# Nanobody design against a bacterial GNAT acetyltransferase

The site on this bacterial GNAT-family acetyltransferase poses a mixed chemical problem: a binder must cover aromatic and aliphatic side chains on a set of strands while satisfying backbone groups and the polar and charged residues around them. All structures and binding effects here are computed estimates that await experimental testing.

Target sequence: MIQQNENGFSYLKGADILGEITFVPLASEQQIIADHTYVSPAARGQGIAKQLLDALAAYARENQVKIVPQCSYVQSMFDRHAEKYRDVIAGN

Starting nanobody, the first working design: EVKLVESGGGLVQPGGSLRLSCAASGSRTGFYAMGWYRQTPGKQRDLVADIISSGATRYGDSVKGRFTISRDNTKNTVYLQMNSLKPEDTAVYYCYGQYNILDVYWGQGTQVTVSS

Predicted starting complex, target first:
């Protein structure tokens, strides 16, 4: 299940953290930098990273901030699915 | 290039102990997750233990209570203390480091053999 943390979201299964997405706030810019996306190698292929990114996107919409895709996974997802994330992508 | 170098493997008697080390070097360090998988011939790699940047740990069921993972972020190094070793622990142990989901790196492996 996905749990919000101070600077990110974790995907939990019982006591185990199977994945996490983190960000660094840039309050003066109304932006957050998505800097890491982790999924345990044993849990890959189960859509965990996409669920974490979707949670971060919802957070950005709720807080009216934009996401700077520093993490390579987030960059790739923003490139491939621009229509879905356009409203939360920083810059243009 | 990123490089992971394992050390500390070898031959040990049942009930003995070994401590594995894996040092990360190269153009990208500061891995979010580091850990160990092991592999016996003809089988897939199995999780032994890993540790993420928050300090949270995860262990494979067969090693829980006997193995302890730790990391030193200032040295970009992960350690695996293996106690109460059994013949079933015989395998090649692979260090891994993960910066992001798309940036996963593996070491070349170190042999651990537990035999009388």
């Amino acid at each position: 299940m996905i749990q919000q943390n101070e600077n990110g979201f974790s995907y939990l299964k019982g006591a185990d953290i199977l994945g996490e997405i983190t960000f660094v706030p840039l309050a003066s810019e109304q932006q957050i930098i998505a800097d890491h996306t982790y999924v345990s190698p044993a849990a890959r292929g189960q859509g965990i990273a996409k669920q974490l990114l979707d949670a971060l996107a919802a957070y950005a919409r709720e807080n009216q901030v934009k996401i700077v895709p520093q993490c390579s996974y987030v960059q790739s997802m923003f490139d491939r699915h621009a229509e879905k994330y356009r409203d939360v992508i920083a810059g243009n | 290039e990123v490089k992971l170098v394992e050390s500390g493997g070898g031959l040990v008697q049942p009930g003995g102990s070994l401590r594995l080390s894996c040092a990360a070097s190269g153009s990208r360090t500061g891995f979010y997750a580091m850990g160990w998988y092991r592999q016996t011939p003809g089988k897939q790699r199995d999780l032994v233990a890993d540790i993420i940047s928050s300090g949270a740990t995860r262990y494979g069921d067969s090693v829980k209570g006997r193995f302890t993972i730790s990391r030193d972020n200032t040295k970009n190094t992960v350690y695996l203390q293996m106690n109460s070793l059994k013949p079933e622990d015989t395998a090649v142990y692979y260090c891994y480091g993960q910066y992001n989901i798309l940036d996963v790196y593996w070491g070349q492996g170190t042999q651990v053999t537990v035999s009388s």

Numbering runs sequentially along each chain and follows no antibody scheme. Mutations are always in the binder.

1. Tyrosine 32 to leucine replaces a CDR1 ring that packs against target Glu20, His36 and Tyr38 and hydrogen-bonds to Glu20. Incorporating it is predicted to reduce affinity. No reliable pose emerges, but leucine may cover this patch less well than a flat ring.

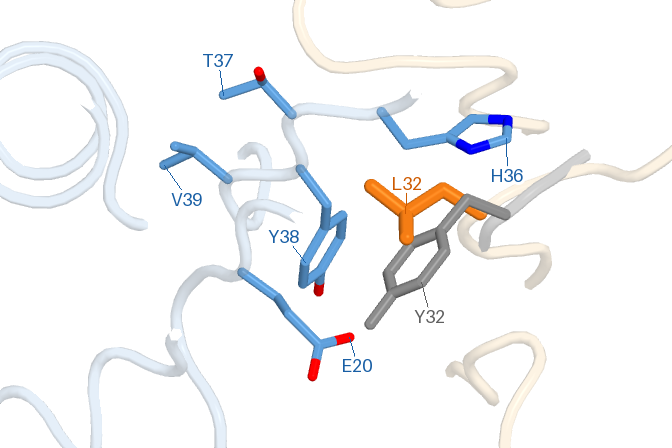
Tyrosine 32 to leucine, overlaid on the earlier pose near Glu20, His36 and Tyr38, with the old side chain gray, the new orange and target residues blue. These views use one predicted model apiece and draw its polar contacts as dashes; the discussion ignores those that don't recur across predictions.

2. Aspartate 50 to glutamate lengthens a CDR2 residue that only grazes target Tyr38. This mutation is expected to raise affinity greatly, and it enters the working design. Glu50 hydrogen-bonds to target Tyr38 and Ser40 and packs against Ser40, suggesting that the extra methylene brings the carboxylate within reach of both.

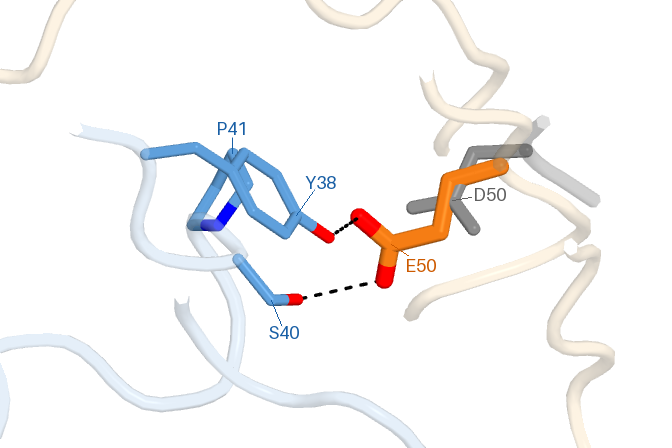
Aspartate 50 to glutamate, with target Tyr38, Ser40 and Pro41.

3. Tyrosine 32 to glutamate accompanies valine 104 to tyrosine. The ring lies against target Thr22, His36 and Tyr38 and bonds to Glu20, while the CDR3 valine skims Arg44. Predicted engagement of the target wanes sharply, leaving no dependable pose. A carboxylate beside target Glu20 could be repelled, though either mutation may be responsible.

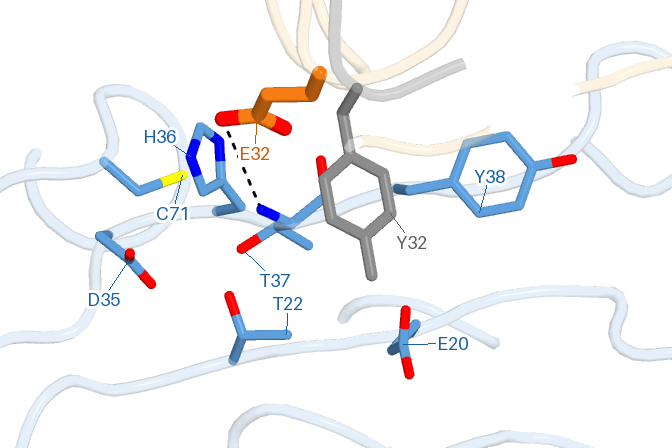
Tyrosine 32 to glutamate, with target Glu20, Thr22, His36 and Tyr38.

4. Tyrosine 96 to valine, asparagine 100 to tryptophan and isoleucine 101 to tryptophan all alter CDR3. Tyr96 rests on target Pro41, and Asn100 touches Cys71 and bonds to Ser72. Ile101 pairs its backbone with target Thr37 and nestles among residues including Val39, Ala49 and Tyr73. Incorporating all three is predicted to cut affinity severely. The pose is uncertain, but adjacent indoles may overcrowd this space.

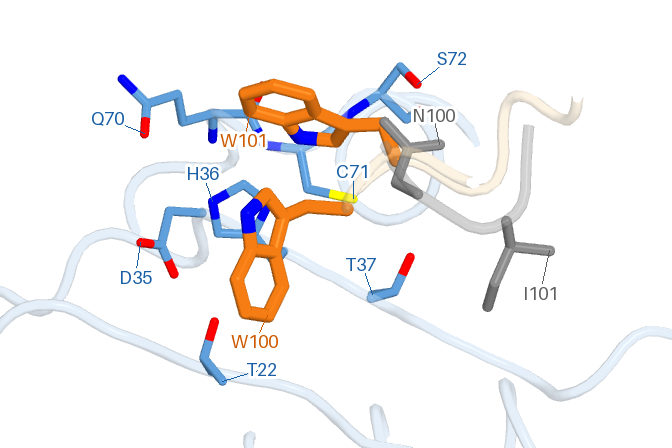
Asparagine 100 and isoleucine 101 to tryptophan, overlaid on the earlier pose near target Thr37, Cys71 and Ser72.

5. Asparagine 100 to serine shortens the residue that meets target Cys71 and Ser72. The mutation is expected to lower affinity greatly. Serine keeps the hydrogen bond to Ser72 but loses Cys71, so the amide's reach and packing probably matter.

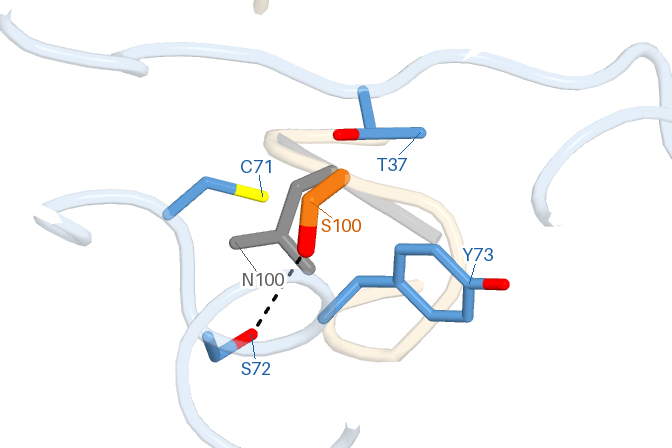
Asparagine 100 to serine, with target Cys71 and Ser72.

6. Isoleucine 52 to leucine joins arginine 58 to alanine in CDR2. Ile52 packs against target Ile17 and Tyr38, while Arg58 lies along Leu18, salt-bridges to Asp16 and bonds to Ser40. Modelled engagement falls steeply, and the binder cannot be placed with confidence. Losing the long side chain at 58 is a plausible cause, though it is not tested alone.

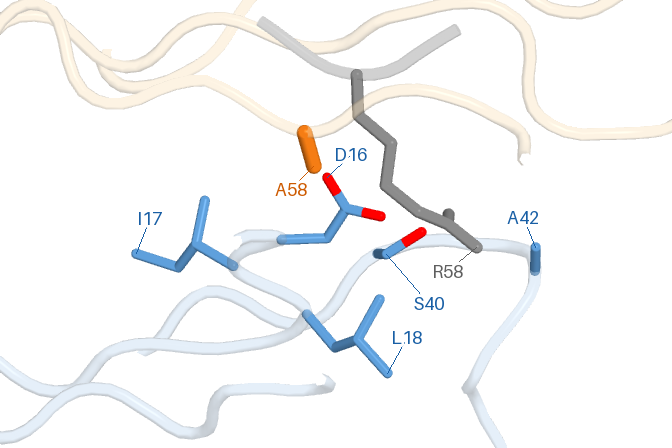
Arginine 58 to alanine, with target Asp16, Leu18 and Ser40.

7. Isoleucine 52 to valine, tyrosine 96 to threonine and leucine 102 to proline trim residues that touch target Ile17 and Tyr38, Pro41, and Tyr73, respectively. Incorporating them is predicted to reduce affinity greatly. Val52 keeps only Tyr38, Thr96 has no lasting contact, and Pro102 exchanges Tyr73 packing for a backbone bond to target Arg44. The combined loss of nonpolar contact may explain the drop.

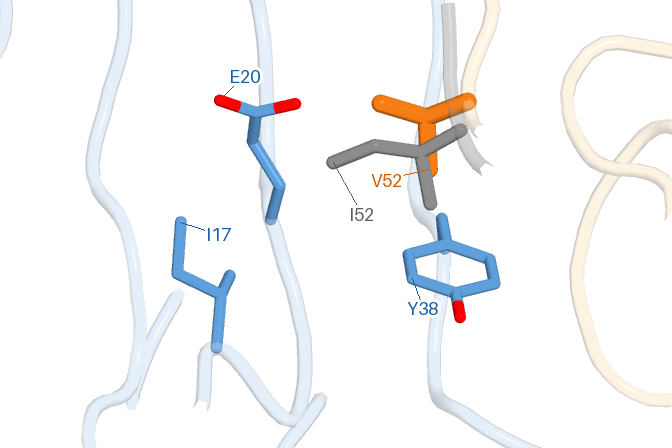
Isoleucine 52 to valine, with target Ile17, Glu20 and Tyr38.

8. Tyrosine 99 to threonine changes a CDR3 residue that only brushes target His36 and Thr37. It is expected to lower affinity sharply, and no trustworthy pose results. Such faint contacts do not explain the loss; the tyrosine may support the loop's shape.

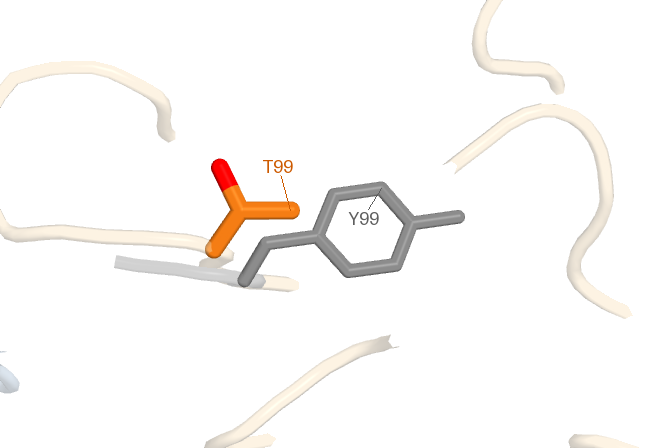
Tyrosine 99 to threonine, with no target residue near enough to draw.

9. Glutamate 50 to aspartate shortens the partner of target Tyr38 and Ser40, while valine 104 to aspartate puts an acid at the fringe of Arg44. Predicted engagement wanes. Asp104 gains a salt bridge to Arg44, but Asp50 loses Ser40. Given variant 2, the shorter acid at 50 probably outweighs any benefit from the bridge.

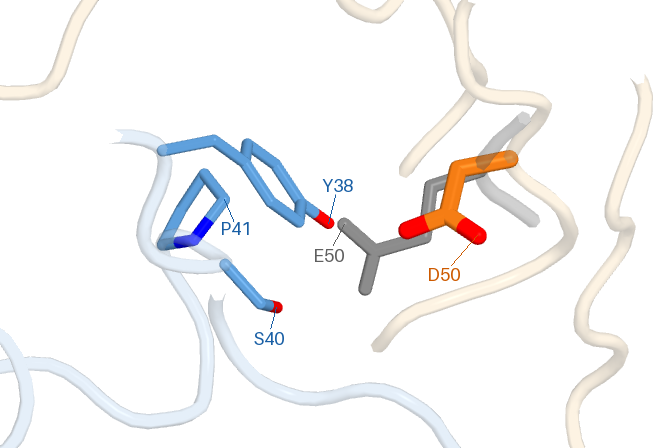
Glutamate 50 to aspartate, with target Tyr38 and Ser40.

10. Isoleucine 52 to glycine removes the side chain against target Ile17 and Tyr38, and asparagine 100 to serine shortens the one at Cys71 and Ser72. Incorporating both is predicted to reduce affinity greatly, with no credible pose. Ser100 alone is already costly, so the glycine's share is unknown.

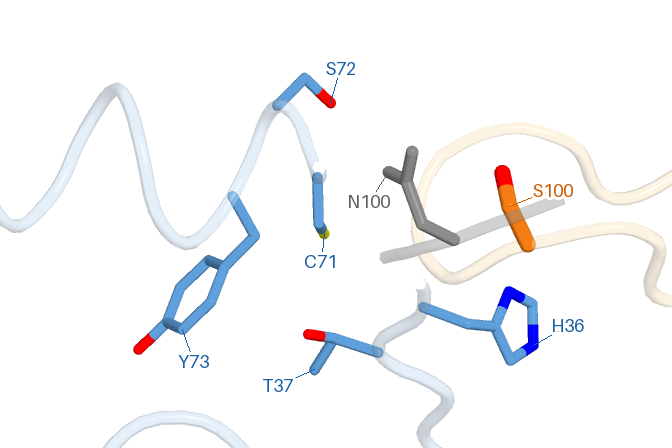
Asparagine 100 to serine, with target Thr37, Cys71 and Ser72.

11. Isoleucine 52 to leucine, beside target Ile17 and Tyr38, is paired with isoleucine 101 to valine, in the hollow around Thr37, Val39, Ala49 and Tyr73. The pair is expected to leave affinity about the same and is not carried forward. Leu52 keeps both partners. Val101 makes fewer contacts but retains the backbone pairing with target Thr37 and packing on Val39 and Tyr73, which apparently suffice. This tolerance points toward Ala58 as the liability in variant 6.

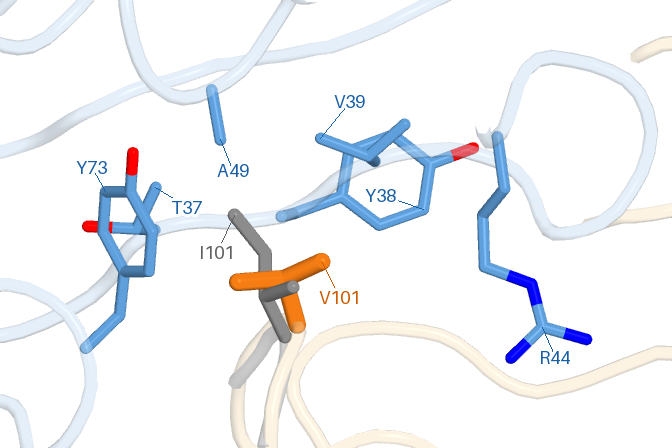
Isoleucine 101 to valine, with target Thr37, Val39, Ala49 and Tyr73.

12. Arginine 58 to leucine replaces the residue touching target Asp16, Leu18 and Ser40, while aspartate 103 to glutamate extends an acid bonded to Ser72. Computed engagement intensifies, and both join the working design. Leu58 gives up the polar bonds yet still packs against Asp16 and Leu18, Glu103 keeps Ser72, and binder Leu47 now meets target Ala42. Bulk may matter more than charge at 58, although neither mutation is isolated.

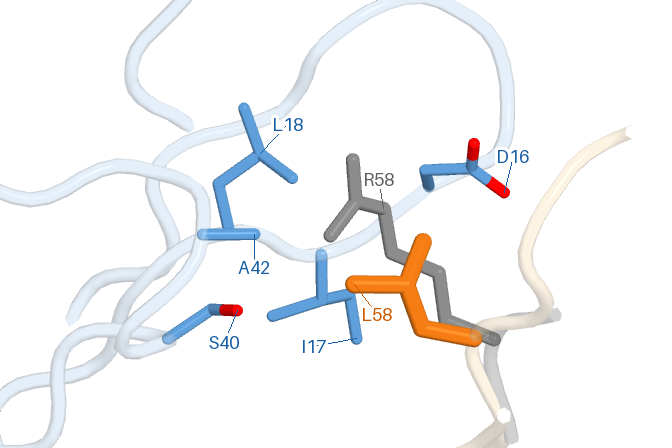
Arginine 58 to leucine, with target Asp16, Ile17 and Leu18.

13. Alanine 33 to methionine enlarges a CDR1 residue against target Tyr38, and tyrosine 99 to tryptophan enlarges one whose backbone bonds to His36. Incorporating them is predicted to reduce affinity greatly. Met33 reaches target Ser40 and Trp99 packs on His36, but binder Glu50, Ile52 and Leu58 lose contacts with Tyr38, Ile17 and Leu18, respectively. The added bulk may push CDR2 out of position.

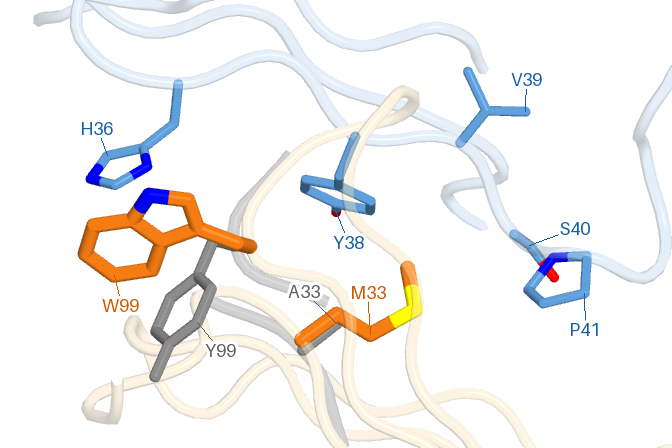
Alanine 33 to methionine and tyrosine 99 to tryptophan, with target His36, Tyr38 and Ser40.

14. Tyrosine 32 to phenylalanine removes the hydroxyl from the residue bonded to target Glu20. With it come isoleucine 101 to valine, against Val39 and Tyr73, and valine 104 to aspartate, which currently lacks a stable partner. The set is expected to raise affinity and becomes the working design. Phe32 preserves the ring packing, Val101 holds its place, and Asp104 salt-bridges to target Arg44. Elsewhere, binder Ala56 and Thr57 engage target Ile17, and framework Lys64 pairs with Asp16. The Arg44 bridge plausibly helps now that Glu50 is retained, but the credit cannot be divided.

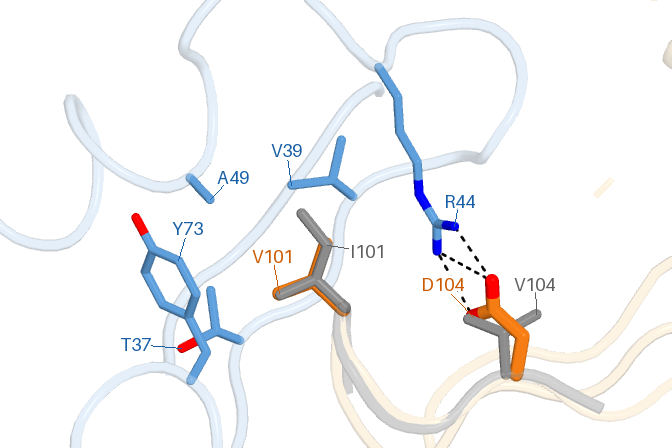
Isoleucine 101 to valine and valine 104 to aspartate, with target Val39, Arg44 and Tyr73.

15. Serine 53 to arginine changes a CDR2 residue with no persistent contact, and leucine 102 to glycine removes packing against target Tyr73. Predicted engagement intensifies, and both are kept. Arg53 merely grazes target His36 and Gly102 grazes Arg44, so the contacts do not account for the gain. Glycine might relieve strain in CDR3.

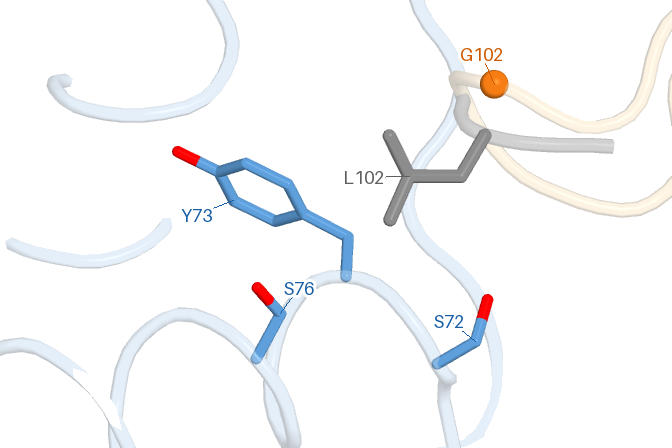
Leucine 102 to glycine, with target Ser72, Tyr73 and Ser76.

16. Glutamine 98 to isoleucine replaces a CDR3 residue that packs on target Tyr38 and bonds to the Val39 backbone, while glutamate 103 to histidine changes one now just touching Ser72. Incorporating both is predicted to reduce affinity greatly. Ile98 packs on Tyr38 and Pro41, and His103 bonds to Ser72. Isoleucine cannot replace the amide's hydrogen bond, a likely but unisolated cause.

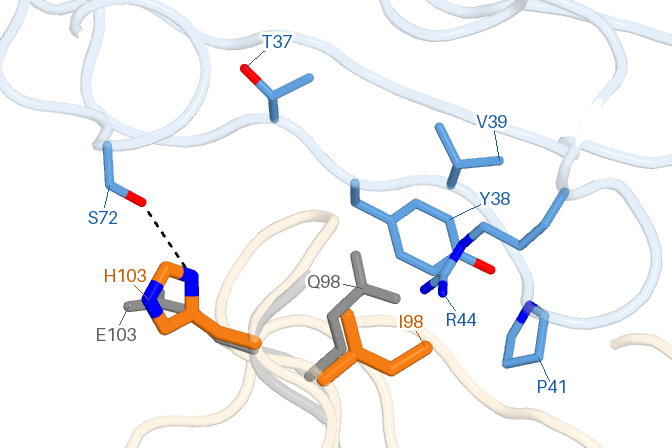
Glutamine 98 to isoleucine and glutamate 103 to histidine, with target Tyr38, Val39, Pro41 and Ser72.

The best design is variant 15, which has a confidently modelled interface and is predicted to bind far better than the start. It carries Phe32, Glu50, Arg53, Leu58, Val101, Gly102, Glu103 and Asp104.

Final sequence: EVKLVESGGGLVQPGGSLRLSCAASGSRTGFFAMGWYRQTPGKQRDLVAEIIRSGATLYGDSVKGRFTISRDNTKNTVYLQMNSLKPEDTAVYYCYGQYNVGEDYWGQGTQVTVSS

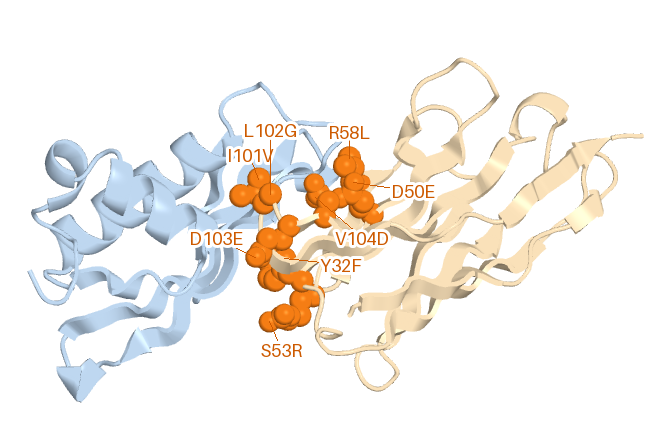
The final complex, with the target pale blue, the binder pale orange and side chains that differ from the start as orange spheres.

The predictions favor a binder that surrounds target Tyr38, with an aromatic ring at 32, a small residue at 33, isoleucine or leucine at 52, and glutamate at 50 reaching Ser40 as well. In CDR3, they favor Tyr96 against target Pro41, the amides of Gln98 and Asn100 at the Val39 backbone and Cys71, tyrosine at 99, and valine or isoleucine at 101 pairing with the Thr37 backbone. At the margins, the better designs place leucine at 58 over target Leu18 and aspartate at 104 beside Arg44, though both arrive with other mutations. The predictions argue against shortening 50 or 100, or putting leucine at 32 or threonine at 99. Less certainly, they disfavor an acid at 32, alanine at 58, a nonpolar residue at 98, methionine at 33 and tryptophan at 99 through 101.